# Reading an antibody interface with a Lachnospiraceae nucleotidyltransferase domain

The target is a nucleotidyltransferase domain-containing protein from Lachnospiraceae.

Target sequence: MTSDEYFDAVKALLKQYDVKRAVLFGSRAKGTATPHSDFDIAVSGVEDIDGLRDAIYDIPSLFSTDIVDLDRPLSQNLREDIEQYGIQI

Starting Fv, numbered sequentially along each chain: VH: EVQLVESGGGVVQPGGSLRLSCAASGFNFEYFPMSWIRQAPGKGLEWVSGINHDGTTIYYRDSVKGRFTISRDNSRKTLYLQMNSLRAEDTAVYYCARAKKRSGLRSPLDYWGQGTTVTVSS VL: DIVMTQTPLSLPVTPGEPASISCRSNQDLLNEDGNYLLEWYLQKPGQSPRLLIYKADYQASGVPDRFSGSGAGTDFTLRISRVEAEDVGVYYCMQSLELPPTFGQGTKVDIK

Backbone model:
Amino acid sequence: MTSDEYFDAVKALLKQYDVKRAVLFGSRAKGTATPHSDFDIAVSGVEDIDGLRDAIYDIPSLFSTDIVDLDRPLSQNLREDIEQYGIQI
Amino acid sequence: EVQLVESGGGVVQPGGSLRLSCAASGFNFEYFPMSWIRQAPGKGLEWVSGINHDGTTIYYRDSVKGRFTISRDNSRKTLYLQMNSLRAEDTAVYYCARAKKRSGLRSPLDYWGQGTTVTVSS
Amino acid sequence: DIVMTQTPLSLPVTPGEPASISCRSNQDLLNEDGNYLLEWYLQKPGQSPRLLIYKADYQASGVPDRFSGSGAGTDFTLRISRVEAEDVGVYYCMQSLELPPTFGQGTKVDIK
Repeated sequence: MTSDEYFDAVKALLKQYDVKRAVLFGSRAKGTATPHSDFDIAVSGVEDIDGLRDAIYDIPSLFSTDIVDLDRPLSQNLREDIEQYGIQI
Repeated sequence: EVQLVESGGGVVQPGGSLRLSCAASGFNFEYFPMSWIRQAPGKGLEWVSGINHDGTTIYYRDSVKGRFTISRDNSRKTLYLQMNSLRAEDTAVYYCARAKKRSGLRSPLDYWGQGTTVTVSS
Repeated sequence: DIVMTQTPLSLPVTPGEPASISCRSNQDLLNEDGNYLLEWYLQKPGQSPRLLIYKADYQASGVPDRFSGSGAGTDFTLRISRVEAEDVGVYYCMQSLELPPTFGQGTKVDIK
């Protein structure tokens, strides 16, 4: 599974879980990612965020995604990274 | 539900051997690096060894290198630790743990088993 | 190996009050992706460790909002905004930047 195929699978799950807003951030949004870098995605408006996390972990792939909940308090570093480099998806 | 169940602990004399097993269920085991972590009685946590998803990358802490062998059988969803030339300082509860990050061994450990006890005593 | 130092080693707490635990490394924990590879675990009495925080300030799945992480470089903090009785146990920091991953000594949190 390529990184693009994996990312497409993740985006399909975001849609399935009716995510209201999703923002790609971190090294893949900055253009500094290595081939094995995580996907960092901030989400809001998700009723079952733990179900979304579980579904993403079930993708048969060597890639990993970190889900950050925008509806919870964030550290200053996370908030600034999302605001400065985030790409709405 | 992710589950990790260790087995194979016991009491052994110095110089003896034990083989630990960790049975995994509830996730695609073959995509995840795995680690062994130990905890001596009344002491803190110590990372022992790790193995990537297909067994091509392995690392040991120096104090066990040459004595312990980590391996995995993806068809059986099982992680192993062969411990030879055991010493009193190897006495601990041994945990298996799943890496959160799937590439490489440099990862948080997001699920841990309940542990199996190894006692090395003369 | 990277040395991780926790303070305090023992932390008596009163339920409903905040608590903080410090972890210091002897080298910068920044990786190539711009993340600090510092984790926090809780080992409740008689249980195995549970991941609370990773990448210094990301919350692990299912972890209550009262747990937060902060820090950069070599200095990191775990904060519990309002301690509950179920939060007792030993807290460990761990670096995952270099092999072997290494833990702090642990901080035992107990009710006064």

All structures and binding outcomes here are predictions, with no measured affinities behind them.

## The CDR2 loops and CDR-H3

The first design combines heavy T57E in CDR-H2 with light Y58R in CDR-L2. Predicted affinity increases, and it becomes the running best. Heavy position 57 makes no lasting contact with the target as either residue. Light Y58 lies against target F25, D66, V68 and L78 and hydrogen-bonds to target D40. The arginine keeps the contact with F25 and forms salt bridges with D40 and D66. A positive charge beside these aspartates is the likely benefit, although this design cannot separate the two swaps.

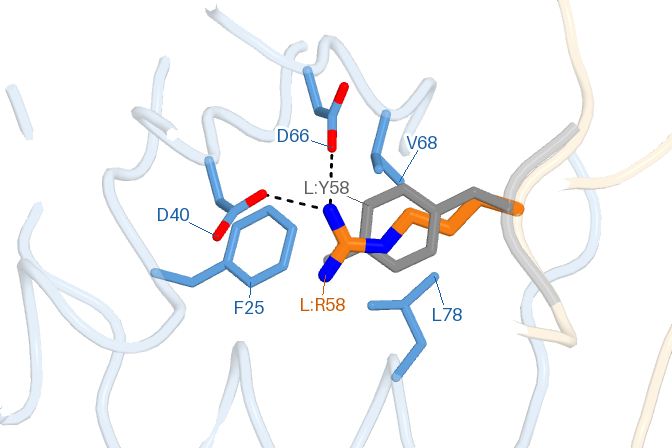
Light Y58R beside target F25, D40 and D66, with the old side chain gray, the new one orange and target residues blue. In every panel, a dashed line is a polar contact in that particular model; the text follows the consensus of the predictions, so the two can differ.

Heavy R102K, in CDR-H3, is superior by the score and is carried forward too. Like the arginine, the lysine hydrogen-bonds to the backbone of target Y57, I59 and S61, rests on target L62, and bonds through its own backbone to target S64. It also settles against target Y57, while neighboring heavy K101 gains a salt bridge to target D38 and a hydrogen bond to the backbone of target H36. Lysine's smaller tip may simply fit this loop more comfortably.

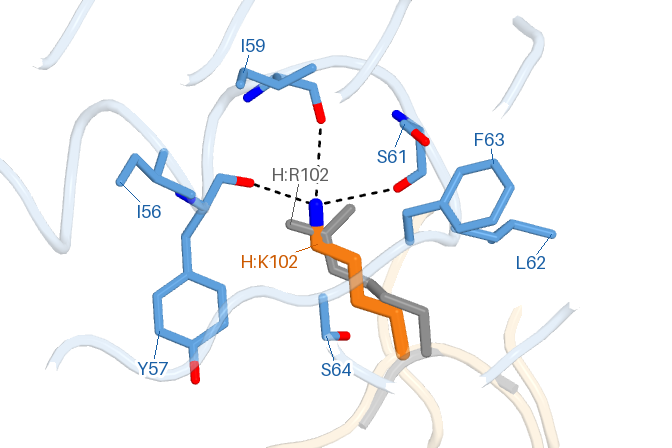
Heavy R102K with target Y57, I59, S61, L62 and S64.

## Around target D38, D40 and D66

With light R58N, predicted affinity decreases sharply, so the arginine stays. In the running best it pairs with target D40 and D66 and lies against target F25 and L78, whereas asparagine only grazes target V68 and L78. Heavy K101 also trades its polar contacts for simple packing against target D38. This single swap shows that light position 58 matters, probably because a short, neutral side chain can neither reach the aspartates nor offset their charge.

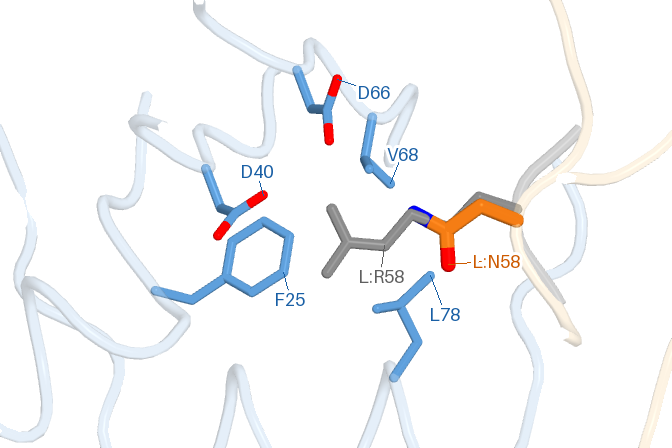
Light R58N with target F25, D40, D66, V68 and L78.

The light K55H/R58N design is far inferior by the score and is dropped. Light K55, also in CDR-L2, forms salt bridges with target D38, D40 and D66, but the shorter, mostly uncharged histidine finds no stable partner. Asparagine again only skims the surface, and light D33 loses its hydrogen bond to target S27. Since light R58N is very costly alone, the histidine's share of the damage is unknown.

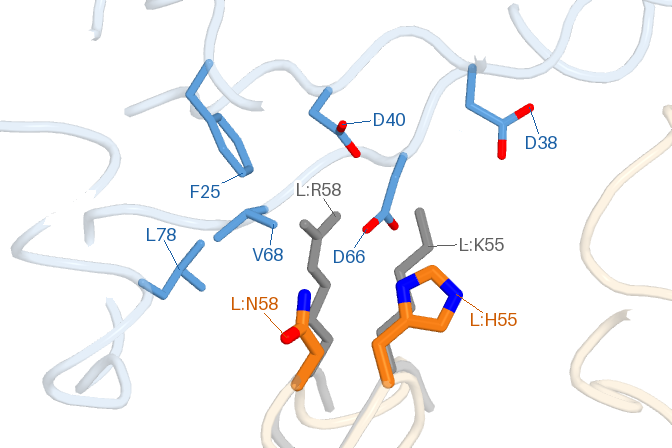
Light K55H/R58N with target F25, D38, D40 and D66.

Next, heavy K100H is paired with the reversion light R58Y. Predicted affinity decreases, and neither swap is kept. The histidine, in CDR-H3, still hydrogen-bonds to target Y57 and now leans on it, but lacks the lysine's salt bridge to target D66. The tyrosine recovers its broad packing and its hydrogen bond to target D40 in place of the arginine's salt bridges. Heavy K101 also lets go of target H36 and D38. Less positive charge facing the aspartates is a plausible cause, though it cannot be assigned to either swap alone.

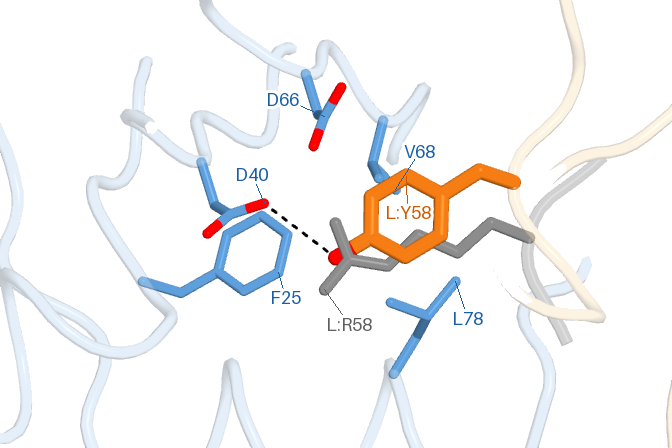
Light R58Y with target F25, D40, D66, V68 and L78.

Heavy K101S increases predicted affinity and gives the new running best. The lysine's salt bridge to target D38 and hydrogen bond to the backbone of target H36 give way to a serine hydrogen bond with D38. Elsewhere, heavy K100 loses its side-chain bond to target Y57, and light K55 its salt bridge to D38. The contacts do not explain the gain. Perhaps a small polar residue is easier to accommodate here; at any rate, a nearby aspartate does not always call for a lysine.

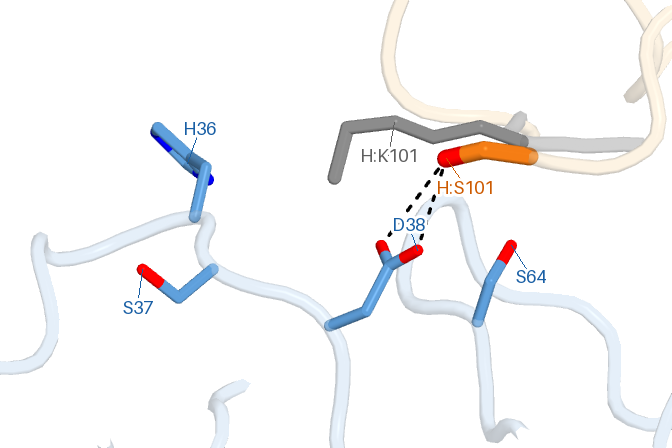
Heavy K101S with target H36, S37, D38 and S64.

For light D33S/R58M, predicted affinity decreases steeply, and the running best stands. Light D33, in CDR-L1, hydrogen-bonds to target S27 and S37, while serine hardly reaches S27. Methionine keeps only the arginine's contact with target L78, and a new hydrogen bond from light S61 to target R53 does not make up the difference. This suggests that length without charge is not enough at light position 58, although the CDR-L1 swap may contribute.

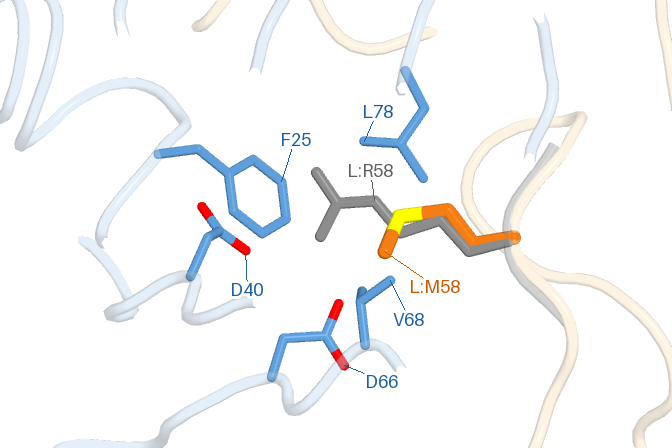
Light R58M with target F25, D40, D66 and L78.

A design carrying heavy K100V and light S61G is much inferior by the score and is set aside. Valine preserves the backbone hydrogen bond to target Y57 but cannot form the salt bridge to target D66. Glycine, in CDR-L2, removes the hydroxyl that bonds to target D50. Light K55 does regain its salt bridge with target D38. Either lost contact could matter, as could the effect of valine or glycine on loop shape.

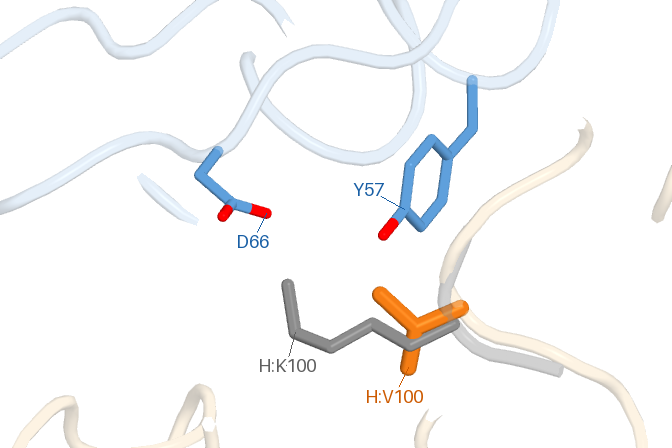
Heavy K100V with target Y57 and D66.

## Along CDR-H1 and CDR-H3

Heavy F32W, in CDR-H1, leaves predicted affinity about the same and is not adopted. Either ring sits against target Y57. Around that tyrosine, heavy K100 exchanges a backbone hydrogen bond for a side-chain one, and heavy K102 loses its packing. The larger ring seems to rearrange the local contacts without a net benefit.

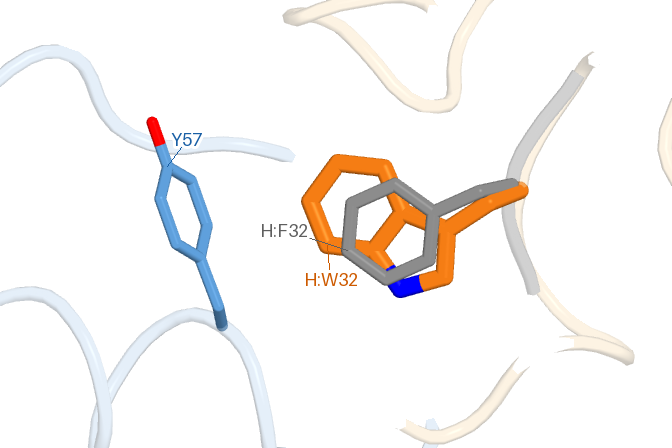
Heavy F32W with target Y57.

Heavy L105I is roughly level with the running best by the score, so leucine remains. Although the position is in CDR-H3, neither side chain holds a contact with the target. Little change is what one would expect from a conservative swap outside the contact surface.

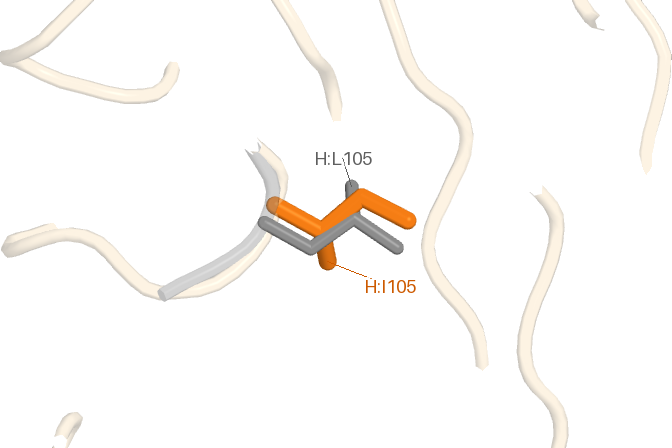
Heavy L105I, with no target residue near enough to be drawn.

With heavy S101T, predicted affinity is essentially unchanged, and serine is retained. Threonine offers the same hydrogen bond to target D38. Its extra methyl group appears to be tolerated but finds no partner of its own.

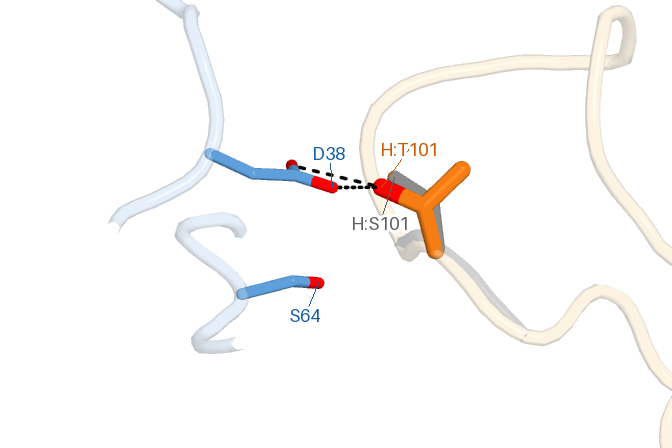
Heavy S101T with target D38 and S64.

## The target loops around L62 and R72

Heavy K102D brings a large decrease in predicted affinity and is discarded. The hydrogen bonds to the backbone of target Y57, I59 and S61 vanish, along with the packing against target Y57 and L62 and the backbone bond to target S64. The aspartate instead sits near the like charge of target D38, which loses its hydrogen bond with heavy S101. Heavy Y31 and K100 pick up some contacts, but repulsion and the loss of a long aliphatic stem probably outweigh them.

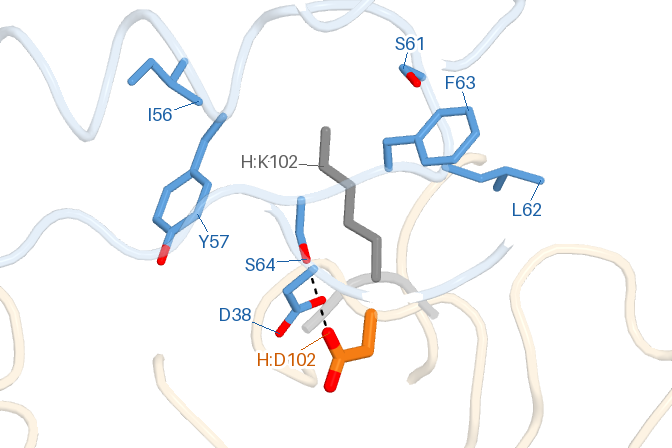
Heavy K102D with target D38, Y57, S61, L62 and S64.

At the same position, heavy K102L is about equal by the score, and the running best keeps its lysine. Leucine's side chain cannot hydrogen-bond to the target backbone, yet it still nestles against target Y57 and L62, and the backbone bond to target S64 survives. Heavy N28 also gains a hydrogen bond to target D58. The positive charge therefore looks dispensable, perhaps because lysine's hydrogen bonds only just repay the cost of stripping water from its amine.

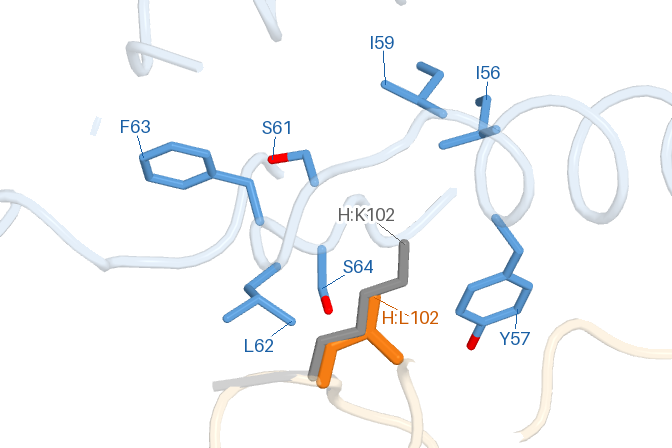
Heavy K102L with target Y57, I59, S61, L62 and S64.

Light Q59D, in CDR-L2, makes no appreciable difference to predicted affinity and is not carried forward. The glutamine's hydrogen bond to target R72 becomes a salt bridge with some packing. An ion pair can be worth little more than a neutral hydrogen bond when water competes for the charges, which may be the case here.

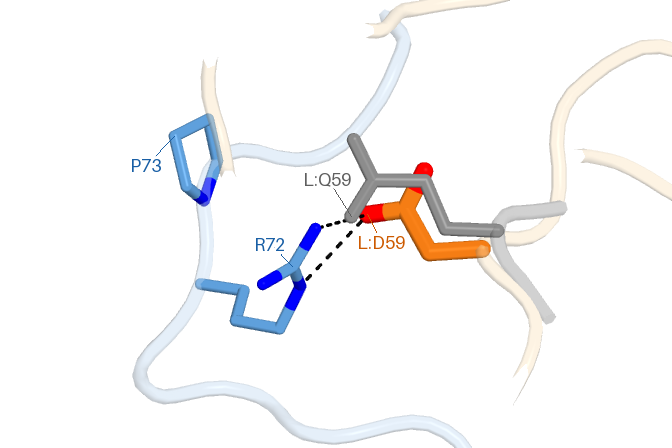
Light Q59D with target R72 and P73.

Heavy K102I is far inferior by the score, leaving the running best in place. Isoleucine touches target L62 and F63, but loses the lysine's packing against target Y57 and all its hydrogen bonds, including the backbone bond to target S64. Heavy R98 and D110 now contact Y57, while light D33 loses its bond to target S27, hinting at a shifted interface. Because leucine is tolerated, shape is the likely problem: isoleucine branches right beside the backbone and may keep the loop from seating.

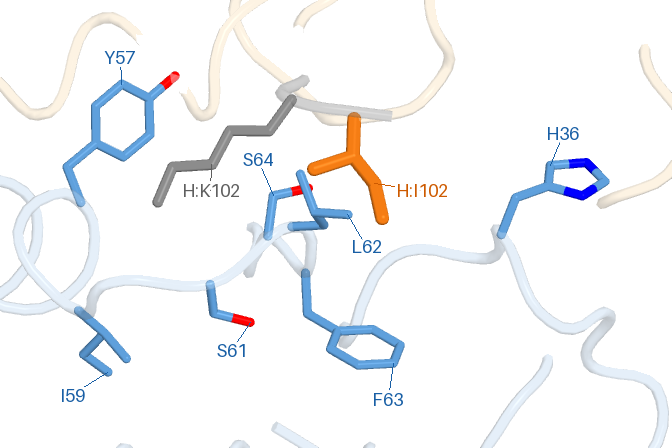
Heavy K102I with target Y57, L62, F63 and S64.

## The interface as a whole

The best design overall carries heavy T57E/K101S/R102K and light Y58R, and it is far superior to the starting Fv by the score. Its modelled interface is predicted with confidence.

Final sequence: VH: EVQLVESGGGVVQPGGSLRLSCAASGFNFEYFPMSWIRQAPGKGLEWVSGINHDGTEIYYRDSVKGRFTISRDNSRKTLYLQMNSLRAEDTAVYYCARAKSKSGLRSPLDYWGQGTTVTVSS VL: DIVMTQTPLSLPVTPGEPASISCRSNQDLLNEDGNYLLEWYLQKPGQSPRLLIYKADRQASGVPDRFSGSGAGTDFTLRISRVEAEDVGVYYCMQSLELPPTFGQGTKVDIK

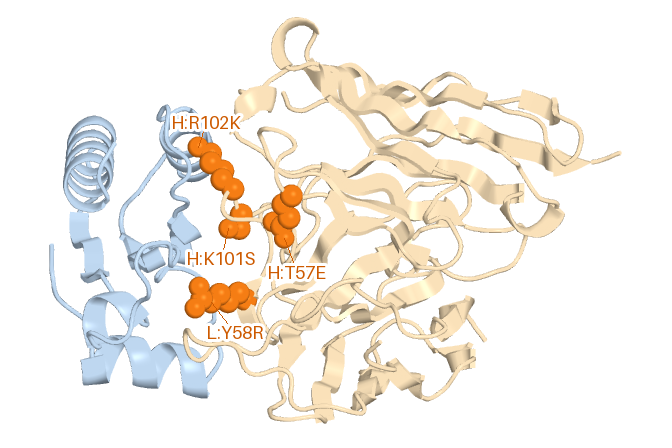
The whole final complex, with the target pale blue, the binder pale orange and the side chains that differ from the start as orange spheres.

The predictions favor long, positively charged side chains facing target D40 and D66. The evidence is clearest for light R58. Light K55 and heavy K100 serve the same acidic patch, but are replaced only alongside other swaps. Opposite target D38, heavy position 101 does better with a small hydroxyl residue, serine or threonine, than with lysine.

At heavy position 102, they favor lysine or leucine, each of which lies against target Y57 and L62 and preserves the backbone bond to target S64. Heavy position 32 accepts phenylalanine or tryptophan against target Y57, and light position 59 accepts glutamine or aspartate against target R72. The hydrogen bonds of light D33 and S61 seem worth keeping, though neither is tested alone.

For predicted affinity, the things to avoid are a short or uncharged side chain at light position 58, stripping positive charge from around target D40 and D66, and aspartate or isoleucine at heavy position 102.